# Minibinder changes against cytochrome c oxidase subunit VIb

Target, cytochrome c oxidase subunit VIb from Leotiomyceta fungi: MGLFSSSQTQTKPPQPEASKDGGFIAPDRTARAQCWEGRDAFFACLEKNGIIDSVREDKKAREQCAPELAQFEKTCASSWVTYFKKRRVMEYQRDLTIKKLSAQGVQGQP

Starting binder, 64 residues: NIYEEALKKGQIVLENPSDEDYDEFLQLVAKVDEEFEDEDDMEEFAEAIDKVLDKMLALMAAKQ

Co-folded model of the target and the binder:
Amino acid sequence: MGLFSSSQTQTKPPQPEASKDGGFIAPDRTARAQCWEGRDAFFACLEKNGIIDSVREDKKAREQCAPELAQFEKTCASSWVTYFKKRRVMEYQRDLTIKKLSAQGVQGQP
Amino acid sequence: NIYEEALKKGQIVLENPSDEDYDEFLQLVAKVDEEFEDEDDMEEFAEAIDKVLDKMLALMAAKQ
């Protein structure tokens, strides 16, 4: 019987994100997980509404994604809310630059 | 620590903008999400990096 009973809990599939809503709340760890969940939900809403820069288009983001933005702002410190919004814009801009360079320098491979 | 590395790389990009340093900066900030640090350090990082991000976004807009 090499297959010991611990097999019932040997599943460590957890990706790095935290539990969604725990019966256990660690002050910093659970808050961070909730912040990132709120971030992801807000960014998904931005994507559906075609909003790239939600800092410049704050009014549109609040109109189109009010529940998601409210949750994001509740679960993240405001400095982190701003950081993630700006980082998203930077990542988008980098992706655009990569696509431009590919179009200029290559034959358009898929 | 990863927070200080990201801040230093960001300042280097602001001084001498290059696509390679910019990409390294984005990779470092993405690792910030994975590194577990003291929560005071996380807040301090987010506040410090805010000015760096503003300047980077302005530089990127000027290049566009």
């Amino acid at each position: 019987m090499g297959l010991f009973s611990s097999s019932q809990t040997q599943t460590k599939p957890p990706q790095p994100e935290a539990s969604k809503d725990g019966g256990f709340i660690a002050p910093d760890r659970t808050a961070r997980a909730q912040c990132w969940e709120g971030r992801d939900a807000f960014f998904a809403c931005l994507e559906k509404n075609g909003i790239i820069d939600s800092v410049r288009e704050d009014k549109k983001a609040r109109e189109q994604c009010a529940p998601e933005l409210a949750q994001f702002e509740k679960t993240c410190a405001s400095s982190w809310v701003t950081y993630f919004k700006k980082r998203r814009v930077m990542e988008y801009q980098r992706d655009l630059t990569i696509k431009k360079l590919s179009a200029q320098g290559v034959q358009g491979q898929p | 620590n990863i927070y200080e590395e990201a801040l230093k790389k960001g300042q280097i990009v602001l001084e001498n903008p290059s696509d390679e340093d910019y990409d390294e900066f984005l990779q470092l900030v993405a690792k910030v999400d994975e590194e577990f640090e003291d929560e005071d350090d996380m807040e301090e990082f987010a506040e410090a990096i805010d000015k760096v991000l503003d300047k980077m976004l302005a530089l990127m807009a000027a290049k566009q």

The site was largely helical. On the target, Trp36, Trp80, Tyr83 and Met90 offered aromatic and nonpolar surface, bordered by the basic Arg32, Arg39, Lys86, Arg87 and Arg94. The binder met it with helices 2 and 3 and their connecting loop. Every structure here, and every gain, loss or tie, was a computational estimate rather than a measurement.

Each variant was built on the best design so far, called the working design, and compared with it. Changed residues always belong to the binder, and the partners they touch to the target.

## D23S and A46V

Asp23 in helix 2 formed a salt bridge with the target's Arg94, and Ala46 in helix 3 rested against Ser79 and Trp80. Together, D23S and A46V raised predicted affinity, and this variant became the working design.

Ser23 hydrogen-bonded to Arg94, while Val46 added contact with Tyr83. Valine's extra methyl groups may have filled space beside the aromatic rings, although neither change was tested alone.

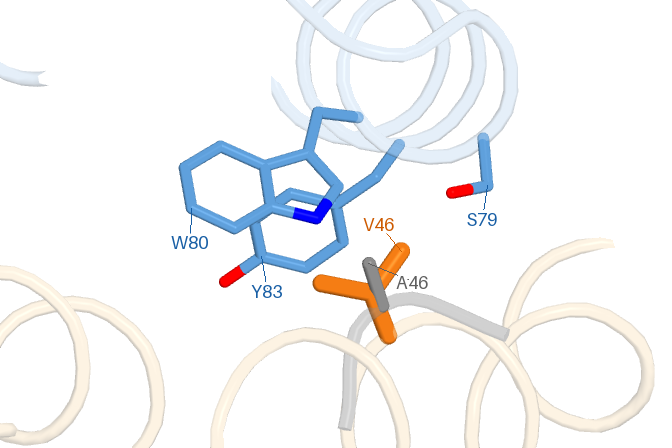
A46V beside the target's Ser79, Trp80 and Tyr83, with the old side chain gray, the new one orange and target residues blue. In every panel, a dashed line is a polar contact in that particular model; the text counts only contacts that most of the models share.

## E37Y and D50G

Glu37 in the loop made a backbone hydrogen bond with the target's Arg32, and Asp50 in helix 3 paired with Lys86. With E37Y and D50G, the binder was predicted to grip far more loosely.

Tyr37 lay against Arg32 and Trp80, but Gly50 only grazed Lys86, and the binder's Phe36 lost Arg32. The loop may have shifted, and flexible glycine may have weakened the helix.

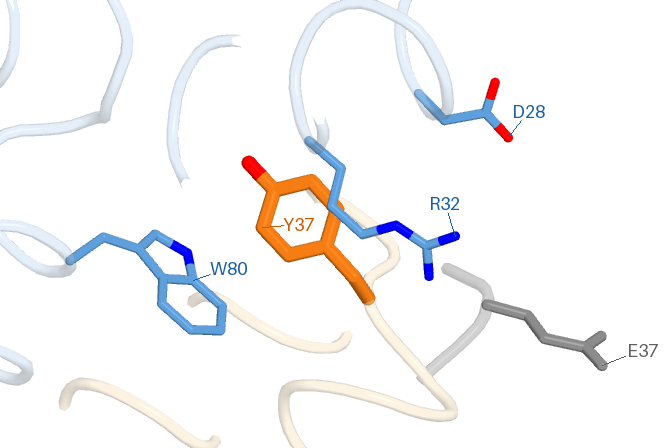
E37Y near the target's Asp28, Arg32 and Trp80, with the old binder superposed on the new pose.

## Y22H, L26D, V29L and E39L

In helix 2, Tyr22 and Leu26 covered the target's Met90 and Arg94, and Val29 touched Tyr83 and Arg87. Glu39 in helix 3 paired with Arg32. When Y22H, L26D, V29L and E39L were introduced, predicted binding declined.

His22 and Leu29 kept their packing partners. Asp26 traded nonpolar contacts for a salt bridge to Arg94, while Leu39 gave up Arg32 for Cys35 and Trp80. Either trade could have been costly.

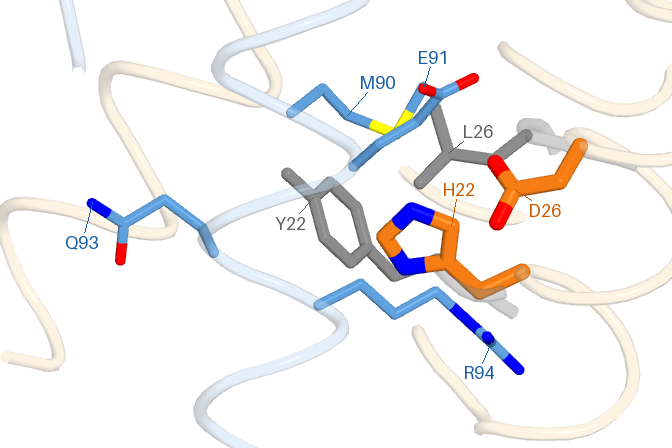
Y22H and L26D beside the target's Met90, Glu91, Gln93 and Arg94.

## D50L and D54L

Asp50 and Asp54, one turn apart in helix 3, both formed salt bridges with the target's Lys86. Modeling suggested that D50L with D54L cost the binder a great deal of affinity.

No reliable placement emerged. Removing both carboxylates probably left the lysine's charge without a partner.

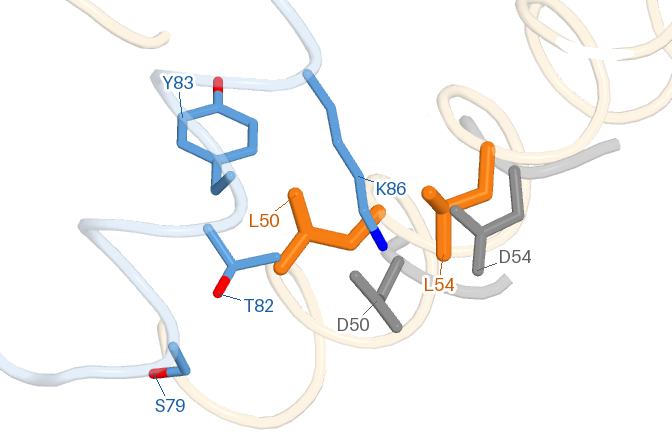
D50L and D54L superposed on the earlier pose, near the target's Ser79, Thr82, Tyr83 and Lys86.

## Q27M, E37L, E39D and E43M

Gln27 in helix 2 had no lasting contact, Glu37 and Glu39 engaged the target's Arg32, and Glu43 in helix 3 brushed Ser79 and Trp80. Versus the working design, the variant with Q27M, E37L, E39D and E43M was predicted to bind far worse.

Its position on the target was uncertain. Removing one acid near Arg32 and shortening another may have loosened that end of the interface.

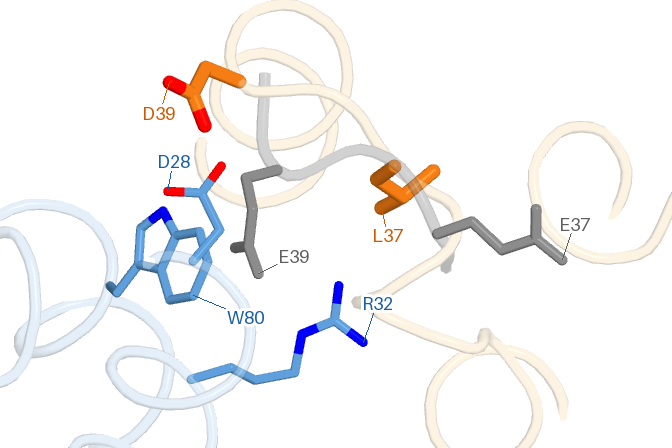
E39D and E37L superposed on the earlier pose, near the target's Asp28, Arg32 and Trp80.

## L26K, E43V, L53A and L57N

Leu26, with Leu53 and Leu57 of helix 3, surrounded the target's Met90, while Glu43 lay at the fringe of Ser79 and Trp80. The binder with L26K, E43V, L53A and L57N was expected to bind far less avidly.

The model found no convincing complex. A likely reason was the loss of three leucines around Met90, with Lys26 also bringing positive charge toward Arg94.

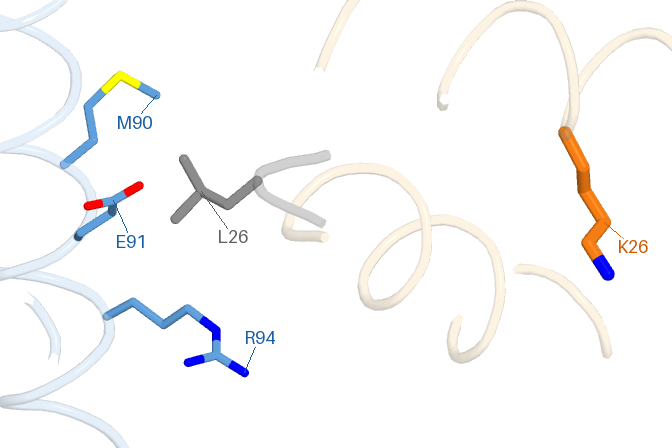
L26K superposed on the earlier pose, near the target's Met90, Glu91 and Arg94.

## F25M and F36Y

Phe25 in helix 2 touched the target's Met90, and Phe36 in the loop nestled against Arg32, Trp36 and Trp80. F25M with F36Y lowered predicted affinity.

Met25 made no consistent contact, and Tyr36 kept Arg32 and Trp80 but lost Trp36. The added hydroxyl may have fitted poorly among the aromatic rings.

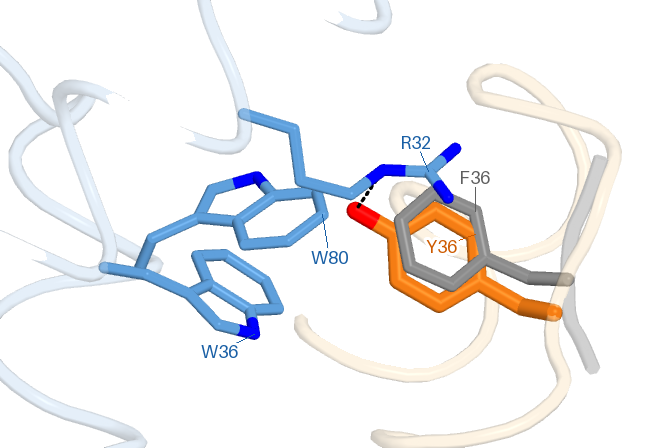
F36Y beside the target's Arg32, Trp36 and Trp80.

## S23Q, M42I, V46S and D54P

Ser23 hydrogen-bonded to the target's Arg94. In helix 3, Met42 and Val46 lay against Trp80 and Tyr83, and Asp54 paired with Lys86. Once S23Q, M42I, V46S and D54P were made, the modeled grip was far looser.

The complex could not be placed with confidence. Proline probably disrupted helix 3, and serine offered the aromatic patch less nonpolar surface.

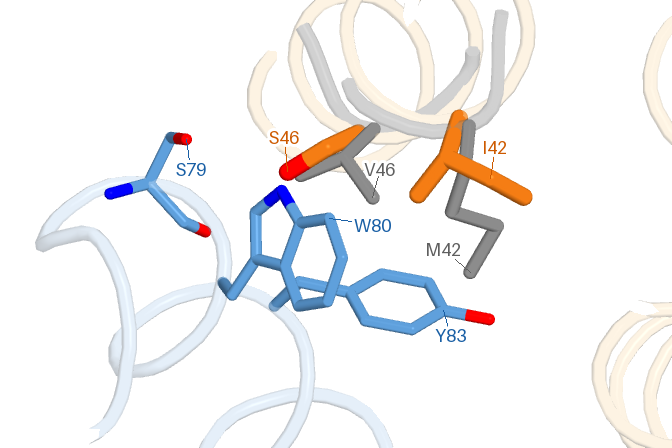
V46S and M42I superposed on the earlier pose, near the target's Ser79, Trp80 and Tyr83.

## S23D and D50P

Ser23 contacted the target's Arg94, and Asp50 paired with Lys86. On introducing S23D and D50P, predicted binding declined sharply.

Asp23 restored the original salt bridge. Pro50 touched Thr82 and Tyr83 instead of Lys86, and the binder's Tyr22 and Phe25 lost contacts. Proline cannot donate a backbone hydrogen bond, so a distorted helix was a plausible cause.

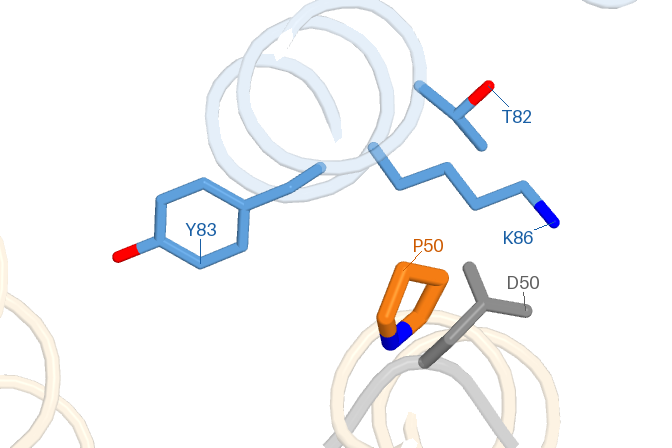
D50P beside the target's Thr82, Tyr83 and Lys86.

## F25I and L57F

Phe25 touched the target's Met90, and Leu57 sat against Lys86, Val89 and Met90. Modeling suggested a large loss of affinity upon F25I and L57F.

No dependable binding pose was found. Both positions stayed hydrophobic, so shape may have mattered, either against Met90 or between the binder's own helices.

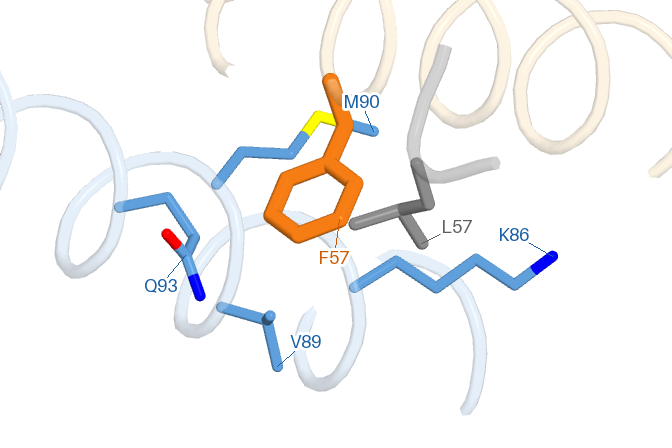
L57F near the target's Lys86, Val89, Met90 and Gln93.

## F36Q and D54W

Phe36 contacted the target's Arg32, Trp36 and Trp80, and Asp54 paired with Lys86. Against the working design, F36Q with D54W was computed to bind far worse.

The pose remained unresolved. Putting a polar group in the aromatic patch and a bulky ring beside the lysine probably suited neither spot.

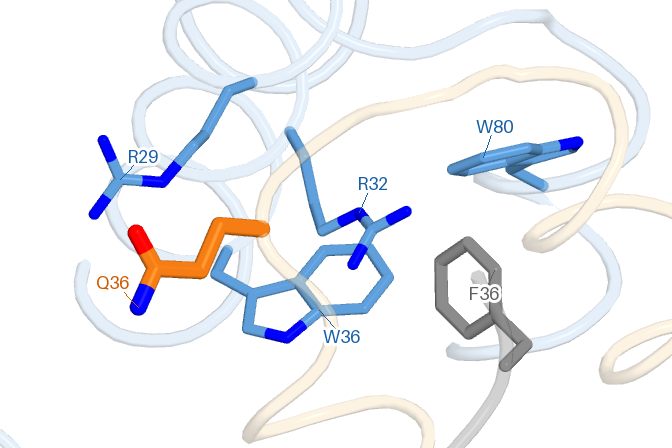
F36Q superposed on the earlier pose, near the target's Arg29, Arg32, Trp36 and Trp80.

## L26V and D50E

Leu26 lay across the target's Met90, Glu91 and Arg94, and Asp50 formed its salt bridge with Lys86. The binder with L26V and D50E was expected to bind less avidly.

Val26 kept all three partners, and Glu50 kept the bridge and added Thr82, although the binder's Met56 lost Met90. These contacts did not clearly explain the decline.

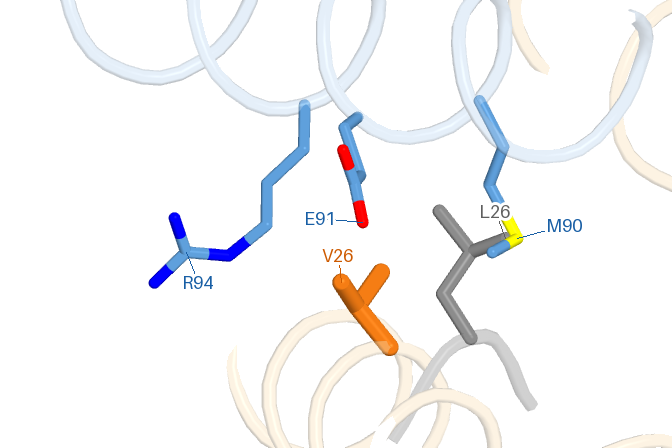
L26V beside the target's Met90, Glu91 and Arg94.

## E39K and M56I

Glu39 touched the target's Asp28 and paired with Arg32, while Met56 in helix 3 met Met90. E39K with M56I reduced predicted affinity.

Ile56 still reached Met90, but Lys39 found no stable partner. The charge reversal removed a salt bridge and may have added repulsion from Arg32.

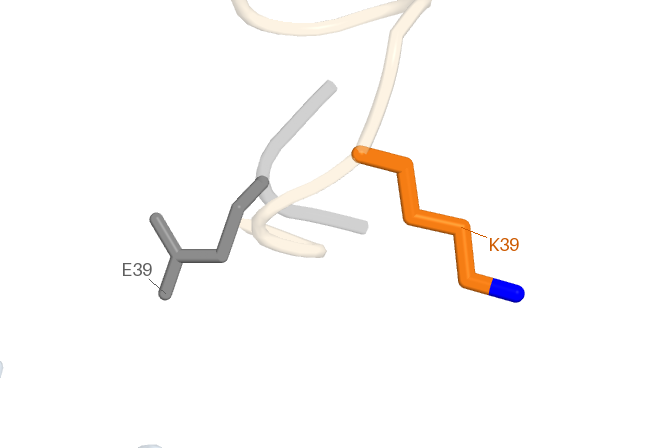
E39K with the old binder superposed on the new pose and no target residue close enough to draw.

## Y22Q and M42F

Tyr22 touched the target's Met90 and Arg94, hydrogen-bonding to the Met90 backbone, and Met42 lay against Trp80 and Tyr83. With Y22Q and M42F, the binder was predicted to grip more tightly, and both changes entered the working design.

Gln22 only skimmed Met90. Phe42 kept both aromatic partners, and the binder's Met60 gained Val89 and Gln93. Ring-to-ring packing may have outweighed the tyrosine's lost contacts, but the changes were not separated.

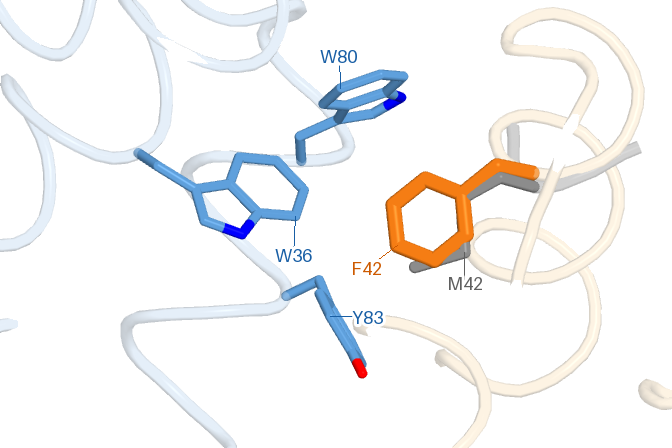
M42F beside the target's Trp36, Trp80 and Tyr83.

## D33E, E43K, V46A and A61S

Asp33 in helix 2 engaged the target's Tyr83, Phe84 and Arg87. In helix 3, Glu43 now hydrogen-bonded to Ser79 and Trp80, Val46 touched Ser79 and Tyr83, and Ala61 grazed Arg56. When D33E, E43K, V46A and A61S were introduced, predicted binding declined.

Glu33 added a salt bridge to Arg39, but Lys43 touched only Ala77, Ala46 lost Tyr83, and Ser61 had no regular partner. The losses at 43 and 46 plausibly outweighed the new bridge.

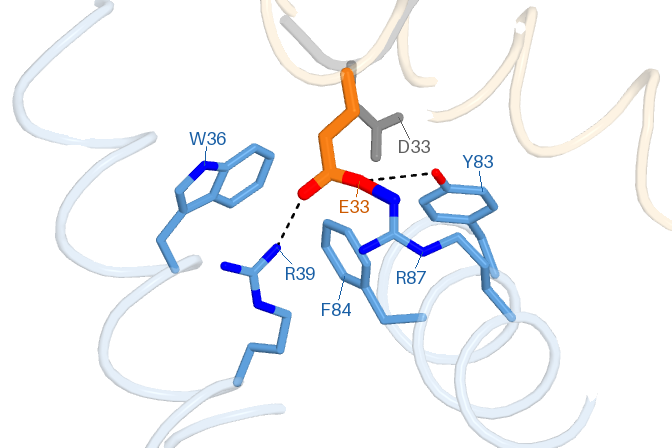
D33E among the target's Trp36, Arg39, Tyr83, Phe84 and Arg87.

## D19I, V29L, E47K and D50T

Asp19 in helix 2 had no persistent contact, and Val29 met the target's Tyr83 and Arg87. In helix 3, Glu47 brushed Ser79 and Asp50 paired with Lys86. Modeling suggested that the binder gained affinity upon D19I, V29L, E47K and D50T, and all four were carried forward.

Ile19 reached Arg94, Thr97 and Ile98, Leu29 held Arg87, and Lys47 leaned on Ser79. Thr50 made only glancing contacts, so that salt bridge was dispensable here. The new nonpolar patch at 19 may have helped, though no change was isolated.

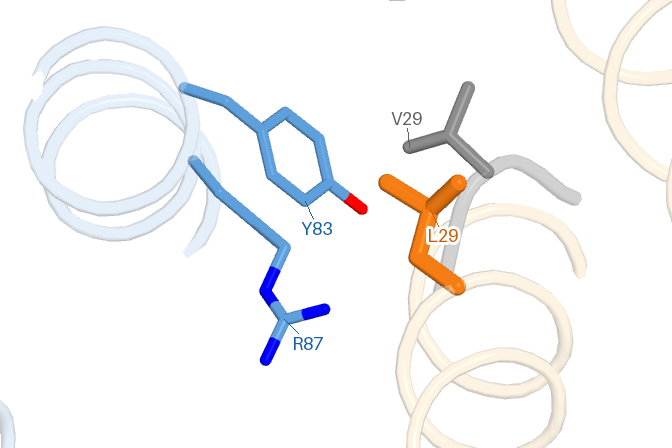
V29L beside the target's Tyr83 and Arg87.

## D38S and I49M

Asp38 in the loop had no sustained contact, and Ile49 in helix 3 touched the target's Tyr83. The variant with D38S and I49M was predicted to bind about as well as the working design, which stayed unchanged.

Ser38 remained free, and Met49 still met Tyr83. A few contacts elsewhere lapsed, but one nonpolar side chain apparently substituted for another.

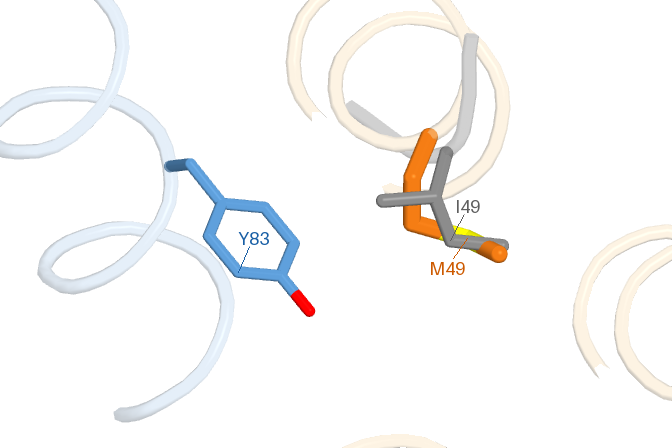
I49M beside the target's Tyr83.

## E37L and D38S

Glu37 made a backbone hydrogen bond with the target's Arg32, while Asp38 had no steady partner. The binder with E37L and D38S was expected to bind less avidly, and was set aside.

Leu37 and Ser38 only brushed Arg32 and Asp28, respectively, and the binder's Phe36 and Glu39 lost their polar links to Arg32. Since D38S had been tolerated alongside I49M, E37L was the likelier cause, perhaps by unsettling the loop.

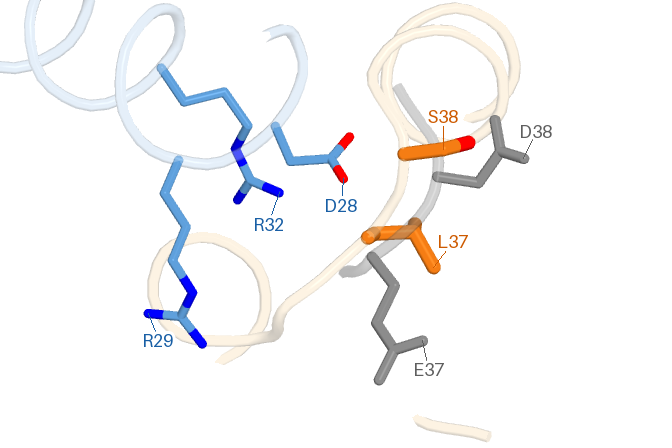
E37L and D38S near the target's Asp28, Arg29 and Arg32.

## The resulting design

Best design overall: NIYEEALKKGQIVLENPSIEDQSEFLQLLAKVDEEFEDEDDFEEFVKAITKVLDKMLALMAAKQ

It carried D19I, Y22Q, D23S, V29L, M42F, A46V, E47K and D50T. Its interface was modeled with confidence, and it was predicted to bind far better than the starting binder.

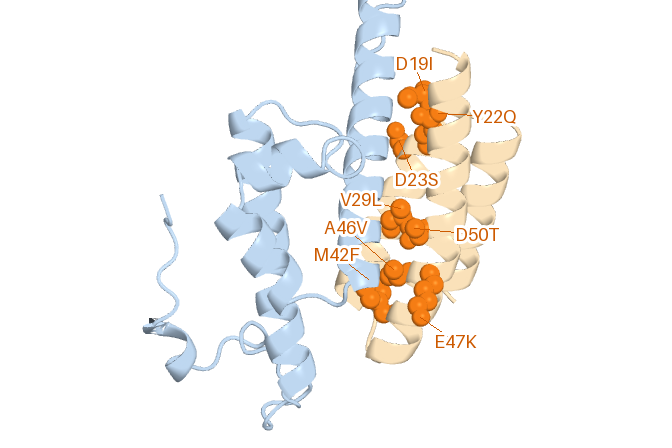
The whole final complex, with the target pale blue, the binder pale orange and side chains that differ from the start as orange spheres.

## What the target wants from a binder

The predictions favored two nonpolar patches. Binder Phe36, Phe42, Val46 and isoleucine or methionine at 49 covered the target's Trp36, Trp80 and Tyr83. Binder Leu26, Leu53, Met56, Leu57 and Met60 surrounded Met90, with Ile19 extending coverage to Thr97 and Ile98.

Along the edges, they favored acids facing the target's basic residues: Asp33 for Arg39 and Arg87, Glu37 and Glu39 near Arg32, and Asp54 for Lys86. Binder Glu43 hydrogen-bonded to Ser79 and Trp80. Not every salt bridge was needed, since Ser23 and Thr50 served in the best design.

The predictions argued against proline or glycine in helix 3, polar or smaller residues in the nonpolar patches, and removing or reversing the charges near Arg32. Because changes always came in groups, these preferences remained inferences about individual positions.